The target is a DRBM domain-containing protein from Mesangiospermae.

Target sequence: MYKNQLQELAQRSCFSLPLYVCTREGPDHATRFRAAVTFNGETFEGPSSCTTLRQAEHAAAEVALARLSLRGPSTSLATRVLDETGVYKNLLQETAHRAGLKLPAYTTVRSGPGHSPVFASTVELAGMSFPGDPARTKKQAEKNAAMAAWSSLKQSNQSTNPKKSNFAKISSLRGTNP

Starting minibinder: GSEEERERRRERLRKKIDEAIEELDRLIEEIKDPRAKAMVAFKVTEGMRDLDYYPLEIMVEEFEELIEETKKIIKQ

Predicted structure:
Amino acid sequence: MYKNQLQELAQRSCFSLPLYVCTREGPDHATRFRAAVTFNGETFEGPSSCTTLRQAEHAAAEVALARLSLRGPSTSLATRVLDETGVYKNLLQETAHRAGLKLPAYTTVRSGPGHSPVFASTVELAGMSFPGDPARTKKQAEKNAAMAAWSSLKQSNQSTNPKKSNFAKISSLRGTNP
Amino acid sequence: GSEEERERRRERLRKKIDEAIEELDRLIEEIKDPRAKAMVAFKVTEGMRDLDYYPLEIMVEEFEELIEETKKIIKQ
Repeated sequence: MYKNQLQELAQRSCFSLPLYVCTREGPDHATRFRAAVTFNGETFEGPSSCTTLRQAEHAAAEVALARLSLRGPSTSLATRVLDETGVYKNLLQETAHRAGLKLPAYTTVRSGPGHSPVFASTVELAGMSFPGDPARTKKQAEKNAAMAAWSSLKQSNQSTNPKKSNFAKISSLRGTNP
Repeated sequence: GSEEERERRRERLRKKIDEAIEELDRLIEEIKDPRAKAMVAFKVTEGMRDLDYYPLEIMVEEFEELIEETKKIIKQ
């Protein structure tokens, strides 16, 4: 249940699927499992008391959903995660401000039938244009455009420090010994 | 004790990062091309987000490398 919820959340938010890493601990007759899950670049560690791999992954997903739910006022977890996509608008604004450039400018096109409209936004920064995925609201369409812009900027930069790539955000969890 | 030594080291690394970011902000003002300004500013902003996820030693190296890359951009 929690694994499926976290996966659906990642898919609706256009994030990579959650990545699980499990560690086996303890003696053969009392084996324990601990899992960590990475969601949108953030790692959530589950409890060390699980007796099966499936239980450990499920518990890590539960920790992730609980932590994500605590980050702001919300009537549902989906609403809270959609609000977190707003972080990219703030990051683009900070980038423009740091560069001394005009703030990011959004243009939104409405389409579809009147009872089920679809919105698609494009954001401009430094003369570059970034179209985002369609959404059911203008606000979410703008958030999607900001996320697309951030991802595009990341891809177009020579980004990989080998030390940083080799130091995966959850790699320190793999070698836990009992 | 040794925990005090580790905390002093973390503080020194944070100070180096703060100084590097200040230098990068000065260098960004010197860049003429708006796209290049945005690209360097993006890397600073991304790096500041990454501080929560990577060892400070790695992040100091990242910002120092970015300073050198940015100086090359300014020289053209």

Every structure and every effect on binding here is a computational prediction, not a measurement.

## Mutant 1: E46D/E69T

What E46D/E69T does, basically, is boost predicted binding over the starting design. On the binder's second helix, E46 rests against target W150 and forms a salt bridge with target K154. The shorter D46 keeps both contacts and also packs against K154, perhaps holding the charge pair more snugly. Binder position 69, on helix 3, makes no lasting target contact before or after. D46 is thus the likelier contributor, though neither mutation is tested alone. Both carry forward, and this design becomes the incumbent.

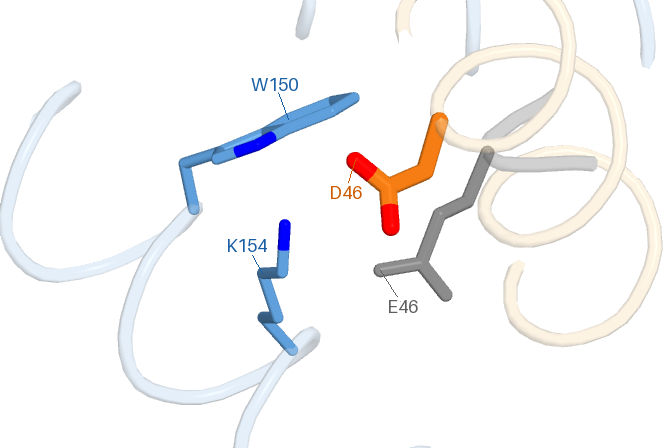
E46D beside target W150 and K154, with the old side chain gray, the new one orange and target residues blue. These views use one predicted model apiece and draw its polar contacts as dashes; the text counts only contacts that most of the models share.

## Mutant 2: D25Y/D46M

Carrying D25Y/D46M, the binder is greatly impaired in predicted binding relative to the incumbent. On helix 1, Y25 lies against target R98, where D25 made a salt bridge. M46 gives up the bridge to target K154 and instead touches target A78, T79 and L82 as well as W150. The binder shifts, losing several packing contacts, including its I28 against target R98. Removing two charge pairs plausibly outweighs the new nonpolar contact, but the individual costs are unknown.

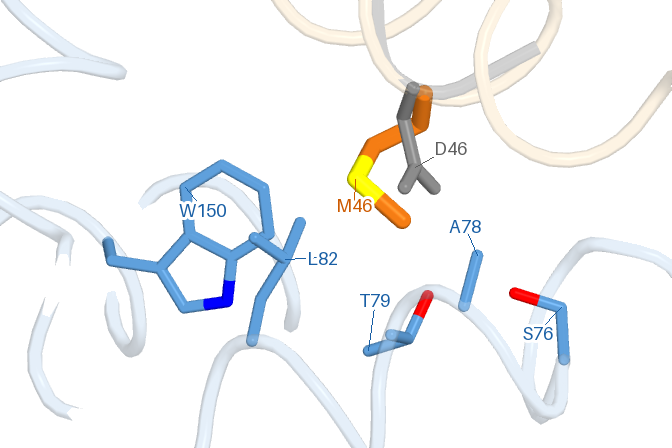
D46M near target S76, A78, T79, L82 and W150, with the old binder laid onto the new pose.

## Mutant 3: D25A

As modelled, D25A is essentially a non-event for binding. Alanine loses the salt bridge to target R98, while binder T45 gains hydrogen bonds to target T95 and R98. The bridge therefore seems dispensable, or else those bonds compensate. The incumbent keeps D25.

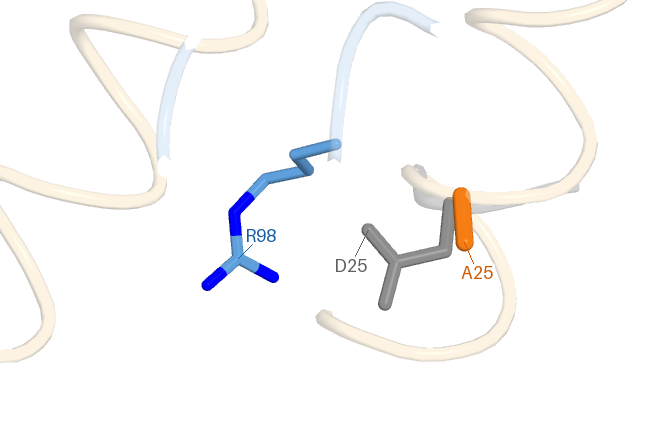
D25A beside target R98.

## Mutant 4: K43E

K43E is expected to make the binder far inferior to the incumbent. On helix 2, K43 leans on target N157, and glutamate keeps that contact while adding a hydrogen bond. Yet the pose moves, and binder M39, D46 and I58 lose their packing against target M128, K154 and K164, respectively. The charge reversal may disturb the wider interface more than one hydrogen bond can repay.

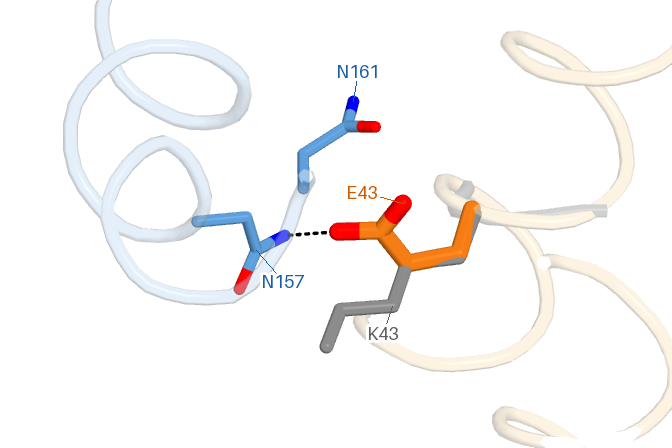
K43E near target N157 and N161, with the old binder laid onto the new pose.

## Mutant 5: I58L

Against the target, the I58L mutant is predicted to perform about on par with the incumbent. On helix 3, I58 touches target K163 and K164, whereas leucine retains only K163. Meanwhile binder M39 picks up target N157. This site apparently tolerates a similar hydrophobic side chain with different branching, but the mutation is not kept.

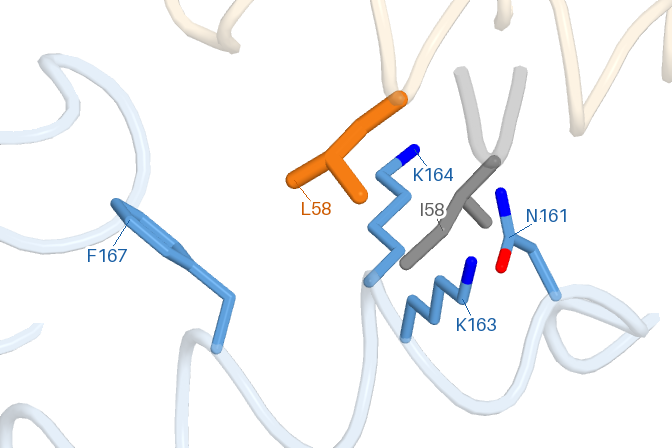
I58L among target N161, K163, K164 and F167.

## Mutant 6: E62K

Carrying E62K, the binder is computed to bind far worse than the incumbent. E62, on helix 3, hydrogen-bonds to target S159 and N161 and lies against target K164. Lysine holds none of these contacts. In the altered pose, binder D50 also loses its salt bridge to K164, and binder Y54 its packing there. A reasonable inference is that a positive charge is unwelcome beside this target lysine.

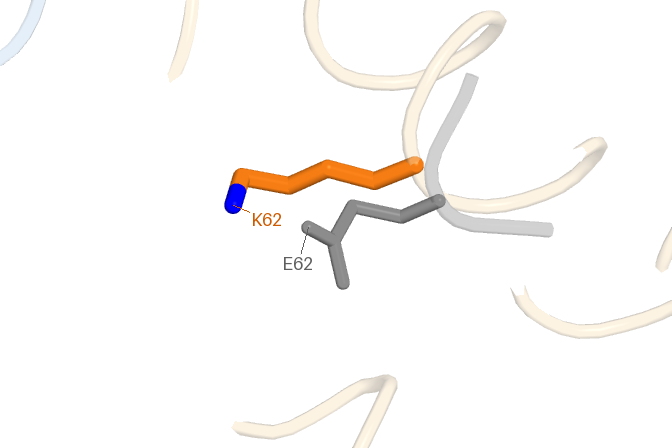
E62K with the old binder laid onto the new pose and no target residue close enough to draw.

## Mutant 7: P34H

What P34H does is sharply reduce predicted binding. P34, early in helix 2, only grazes target L101 and A126. The mutant cannot be placed reliably on the target, so contacts do not explain the loss. Proline may help set the start of the helix, or histidine may be too bulky here.

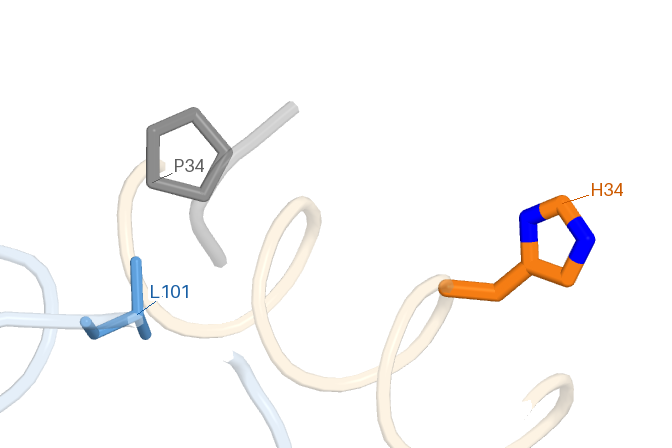
P34H beside target L101, with the mutant laid onto the earlier design's pose.

## Mutant 8: P34Y/R49L

With P34Y/R49L, modelled binding is severely impaired relative to the incumbent. Another aromatic ring replaces binder P34, and leucine replaces the helix 2 arginine that lies against target L91. Again no dependable pose emerges. The result fits a preference for proline at position 34, although R49L may share the responsibility.

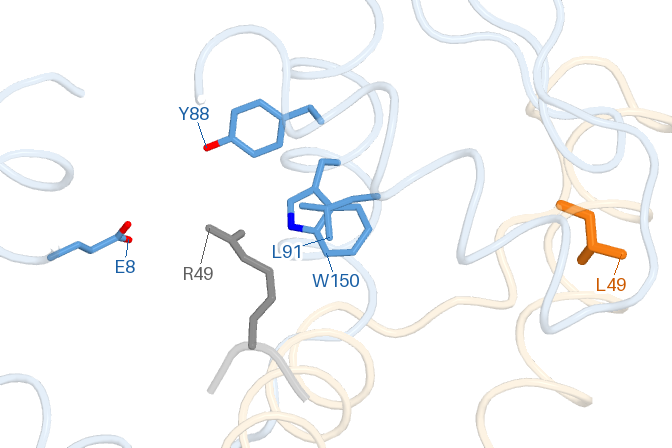
R49L near target E8, Y88, L91 and W150, with the mutant laid onto the earlier design's pose.

## Mutant 9: R49W/E62L

By the prediction, R49W/E62L is a loss for binding. Binder W49 still touches target L91, and binder L62 still touches target K164, but leucine cannot make glutamate's hydrogen bonds to target S159 and N161. The pose changes, and binder Y54 and I58 lose contact with K164. The missing polar contacts are a plausible cause, though the tryptophan's effect cannot be separated out.

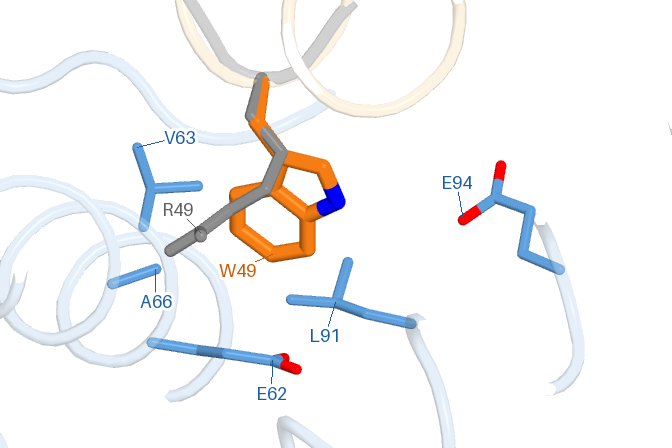
R49W near target E62, V63, A66, L91 and E94, with the old binder laid onto the new pose.

## Mutant 10: A38L

In terms of binding the target, A38L is predicted to make the binder superior to the incumbent. On helix 2, A38 only brushes target T95, A99, L101, A126 and M128. With a shift in pose, leucine settles against target L101, L125 and A126. The larger side chain probably fills a hydrophobic patch that alanine leaves underused. A38L joins E46D/E69T in the new incumbent.

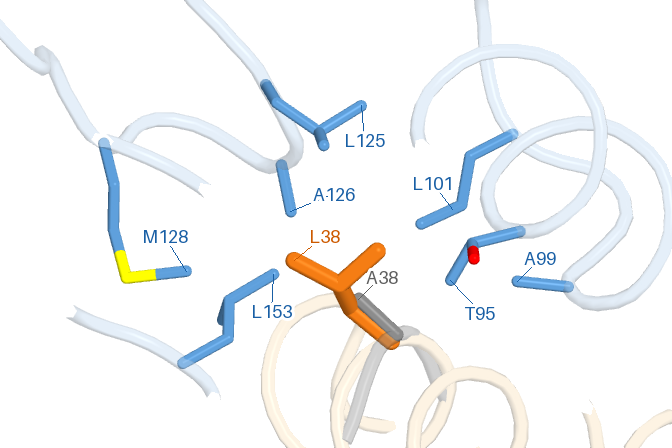
A38L among target T95, A99, L101, L125, A126, M128 and L153, with the old binder laid onto the new pose.

## Mutant 11: M39W/A41N

The M39W/A41N mutant performs far worse than the incumbent in the prediction. Both sites are on helix 2, where M39 contacts target L153 and N157, and A41 nestles against target T95, R98 and A99. The mutant yields no trustworthy pose, so its contacts are unknown. Either enlargement could crowd a close fit, and asparagine might also bury a polar group without a partner.

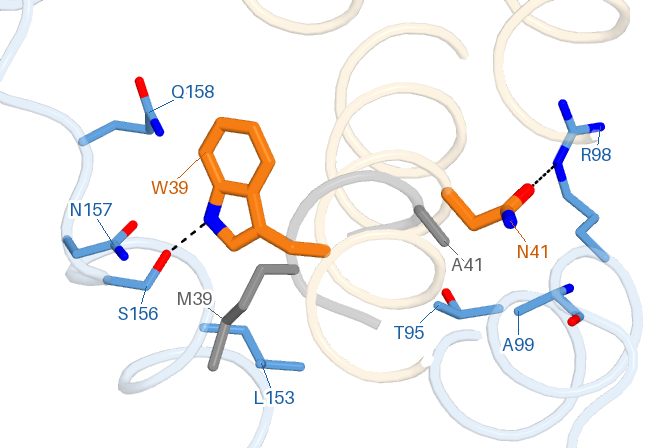
M39W/A41N near target T95, R98, A99, L153, S156, N157 and Q158.

## Mutant 12: K43Y/E62L

Carrying K43Y/E62L, the binder is expected to bind much worse than the incumbent. Y43 stays against target N157. Binder E62, however, has a hydrogen bond to target S159 and a salt bridge to target K164, and leucine trades these for contact with target F167. The binder moves, and its D50 and Y54 stop packing against K164. Losing the acid again looks costly, though losing the lysine may matter too.

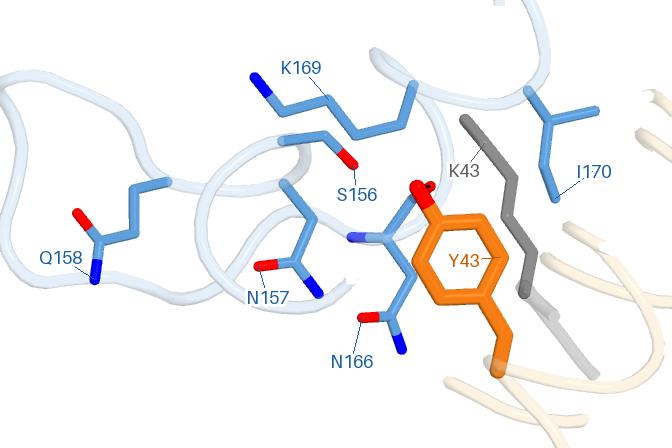
K43Y near target S156, N157, Q158, N166, K169 and I170.

## Mutant 13: K43N

What K43N does, basically, is reduce computed binding. Asparagine replaces packing against target N157 with a hydrogen bond to it. As the pose adjusts, binder D50 loses its packing against target K164, and binder E62 its bond to target S159. As with K43E, a new bond to N157 accompanies a poorer result, suggesting that lysine's charge or reach helps maintain the arrangement.

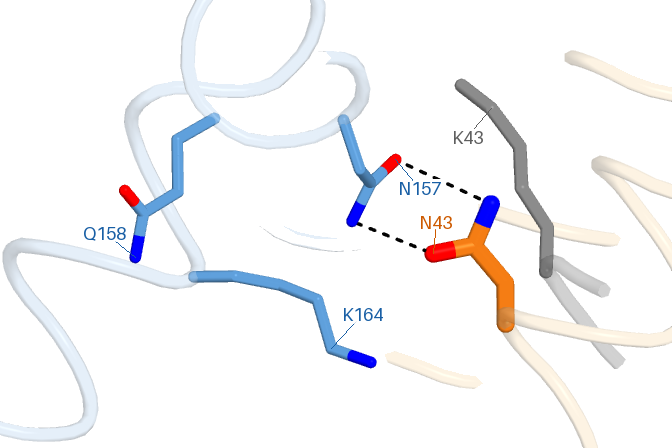
K43N near target N157, Q158 and K164.

## Mutant 14: K37Q/Y53H

With K37Q/Y53H, the binder is heavily impaired in predicted binding relative to the incumbent. Both helix 2 positions make only glancing contact: 37 with target A99 and L101 before and after, and 53 with target F167 before and target R12 after. In the shifted pose, binder D50 switches its salt bridge from target K164 to R12, and binder Y54 leaves K164. That rearrangement may underlie the loss, but the local contacts do not reveal which mutation drives it.

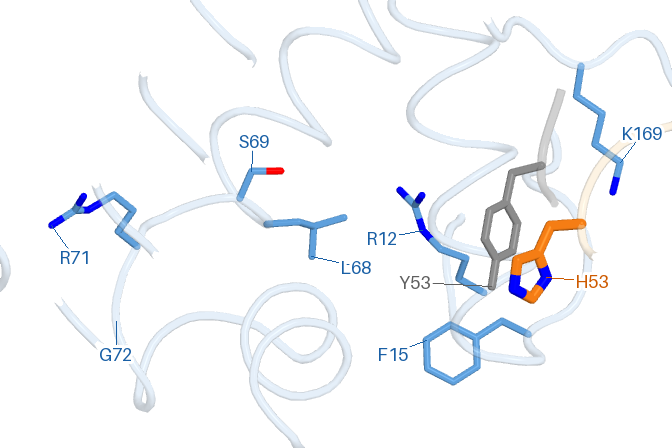
Y53H near target R12, F15, L68, S69, R71, G72 and K169.

## Mutant 15: M48R

As computed, M48R is roughly neutral for binding. M48, on helix 2, scarcely reaches target R98. Arginine forms a salt bridge with target E94 but also brings its positive charge close to R98, so attraction and repulsion may cancel. The incumbent stays.

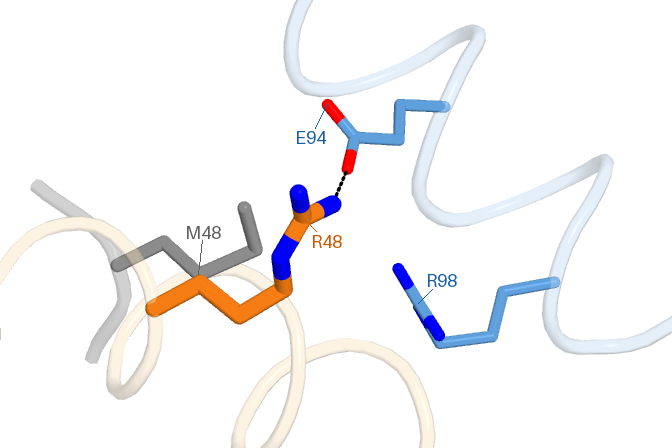
M48R beside target E94 and R98.

## The final design

The best design overall carries A38L/E46D/E69T. It has a confidently modelled interface and is predicted to bind better than the start.

Final sequence: GSEEERERRRERLRKKIDEAIEELDRLIEEIKDPRAKLMVAFKVTDGMRDLDYYPLEIMVEEFEELIETTKKIIKQ

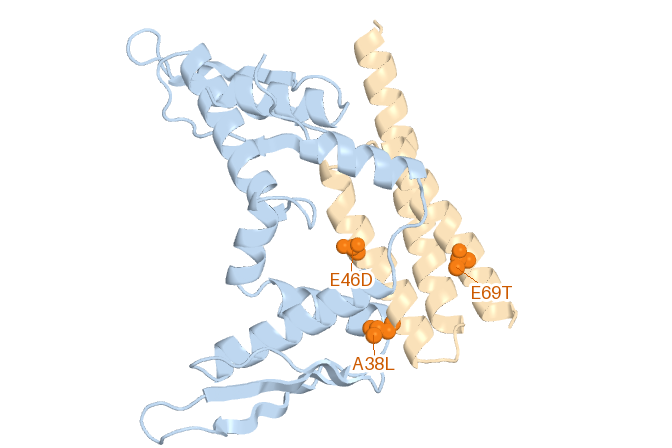
The whole final complex, with the target pale blue, the binder pale orange and side chains that differ from the start as orange spheres.

## What this target wants

Binder helix 2 carries much of the interface. The predictions favor leucine over alanine at position 38, against target L101, L125 and A126. They favor an acid at 46, beside target W150 and K154, with aspartate preferred when paired with E69T. Binder F42 and T45 also contact W150, though neither is varied.

Farther along, the favored designs keep binder acids D50 and E62 next to target K164, with binder Y54, P55 and I58 against target F167. Leucine is tolerated at 58, while removing the salt bridge at binder position 25 or adding one at 48 changes little.

The predictions disfavor replacing binder K43 or E62, especially by reversing their charges, and putting an aromatic ring in place of P34. On evidence from double mutants only, they also disfavor enlarging binder M39 and A41 together, or changing K37 and Y53 together. Several of the poorer mutants gain a local contact while losing others around target K164, so a new contact is best judged by what happens across the whole interface.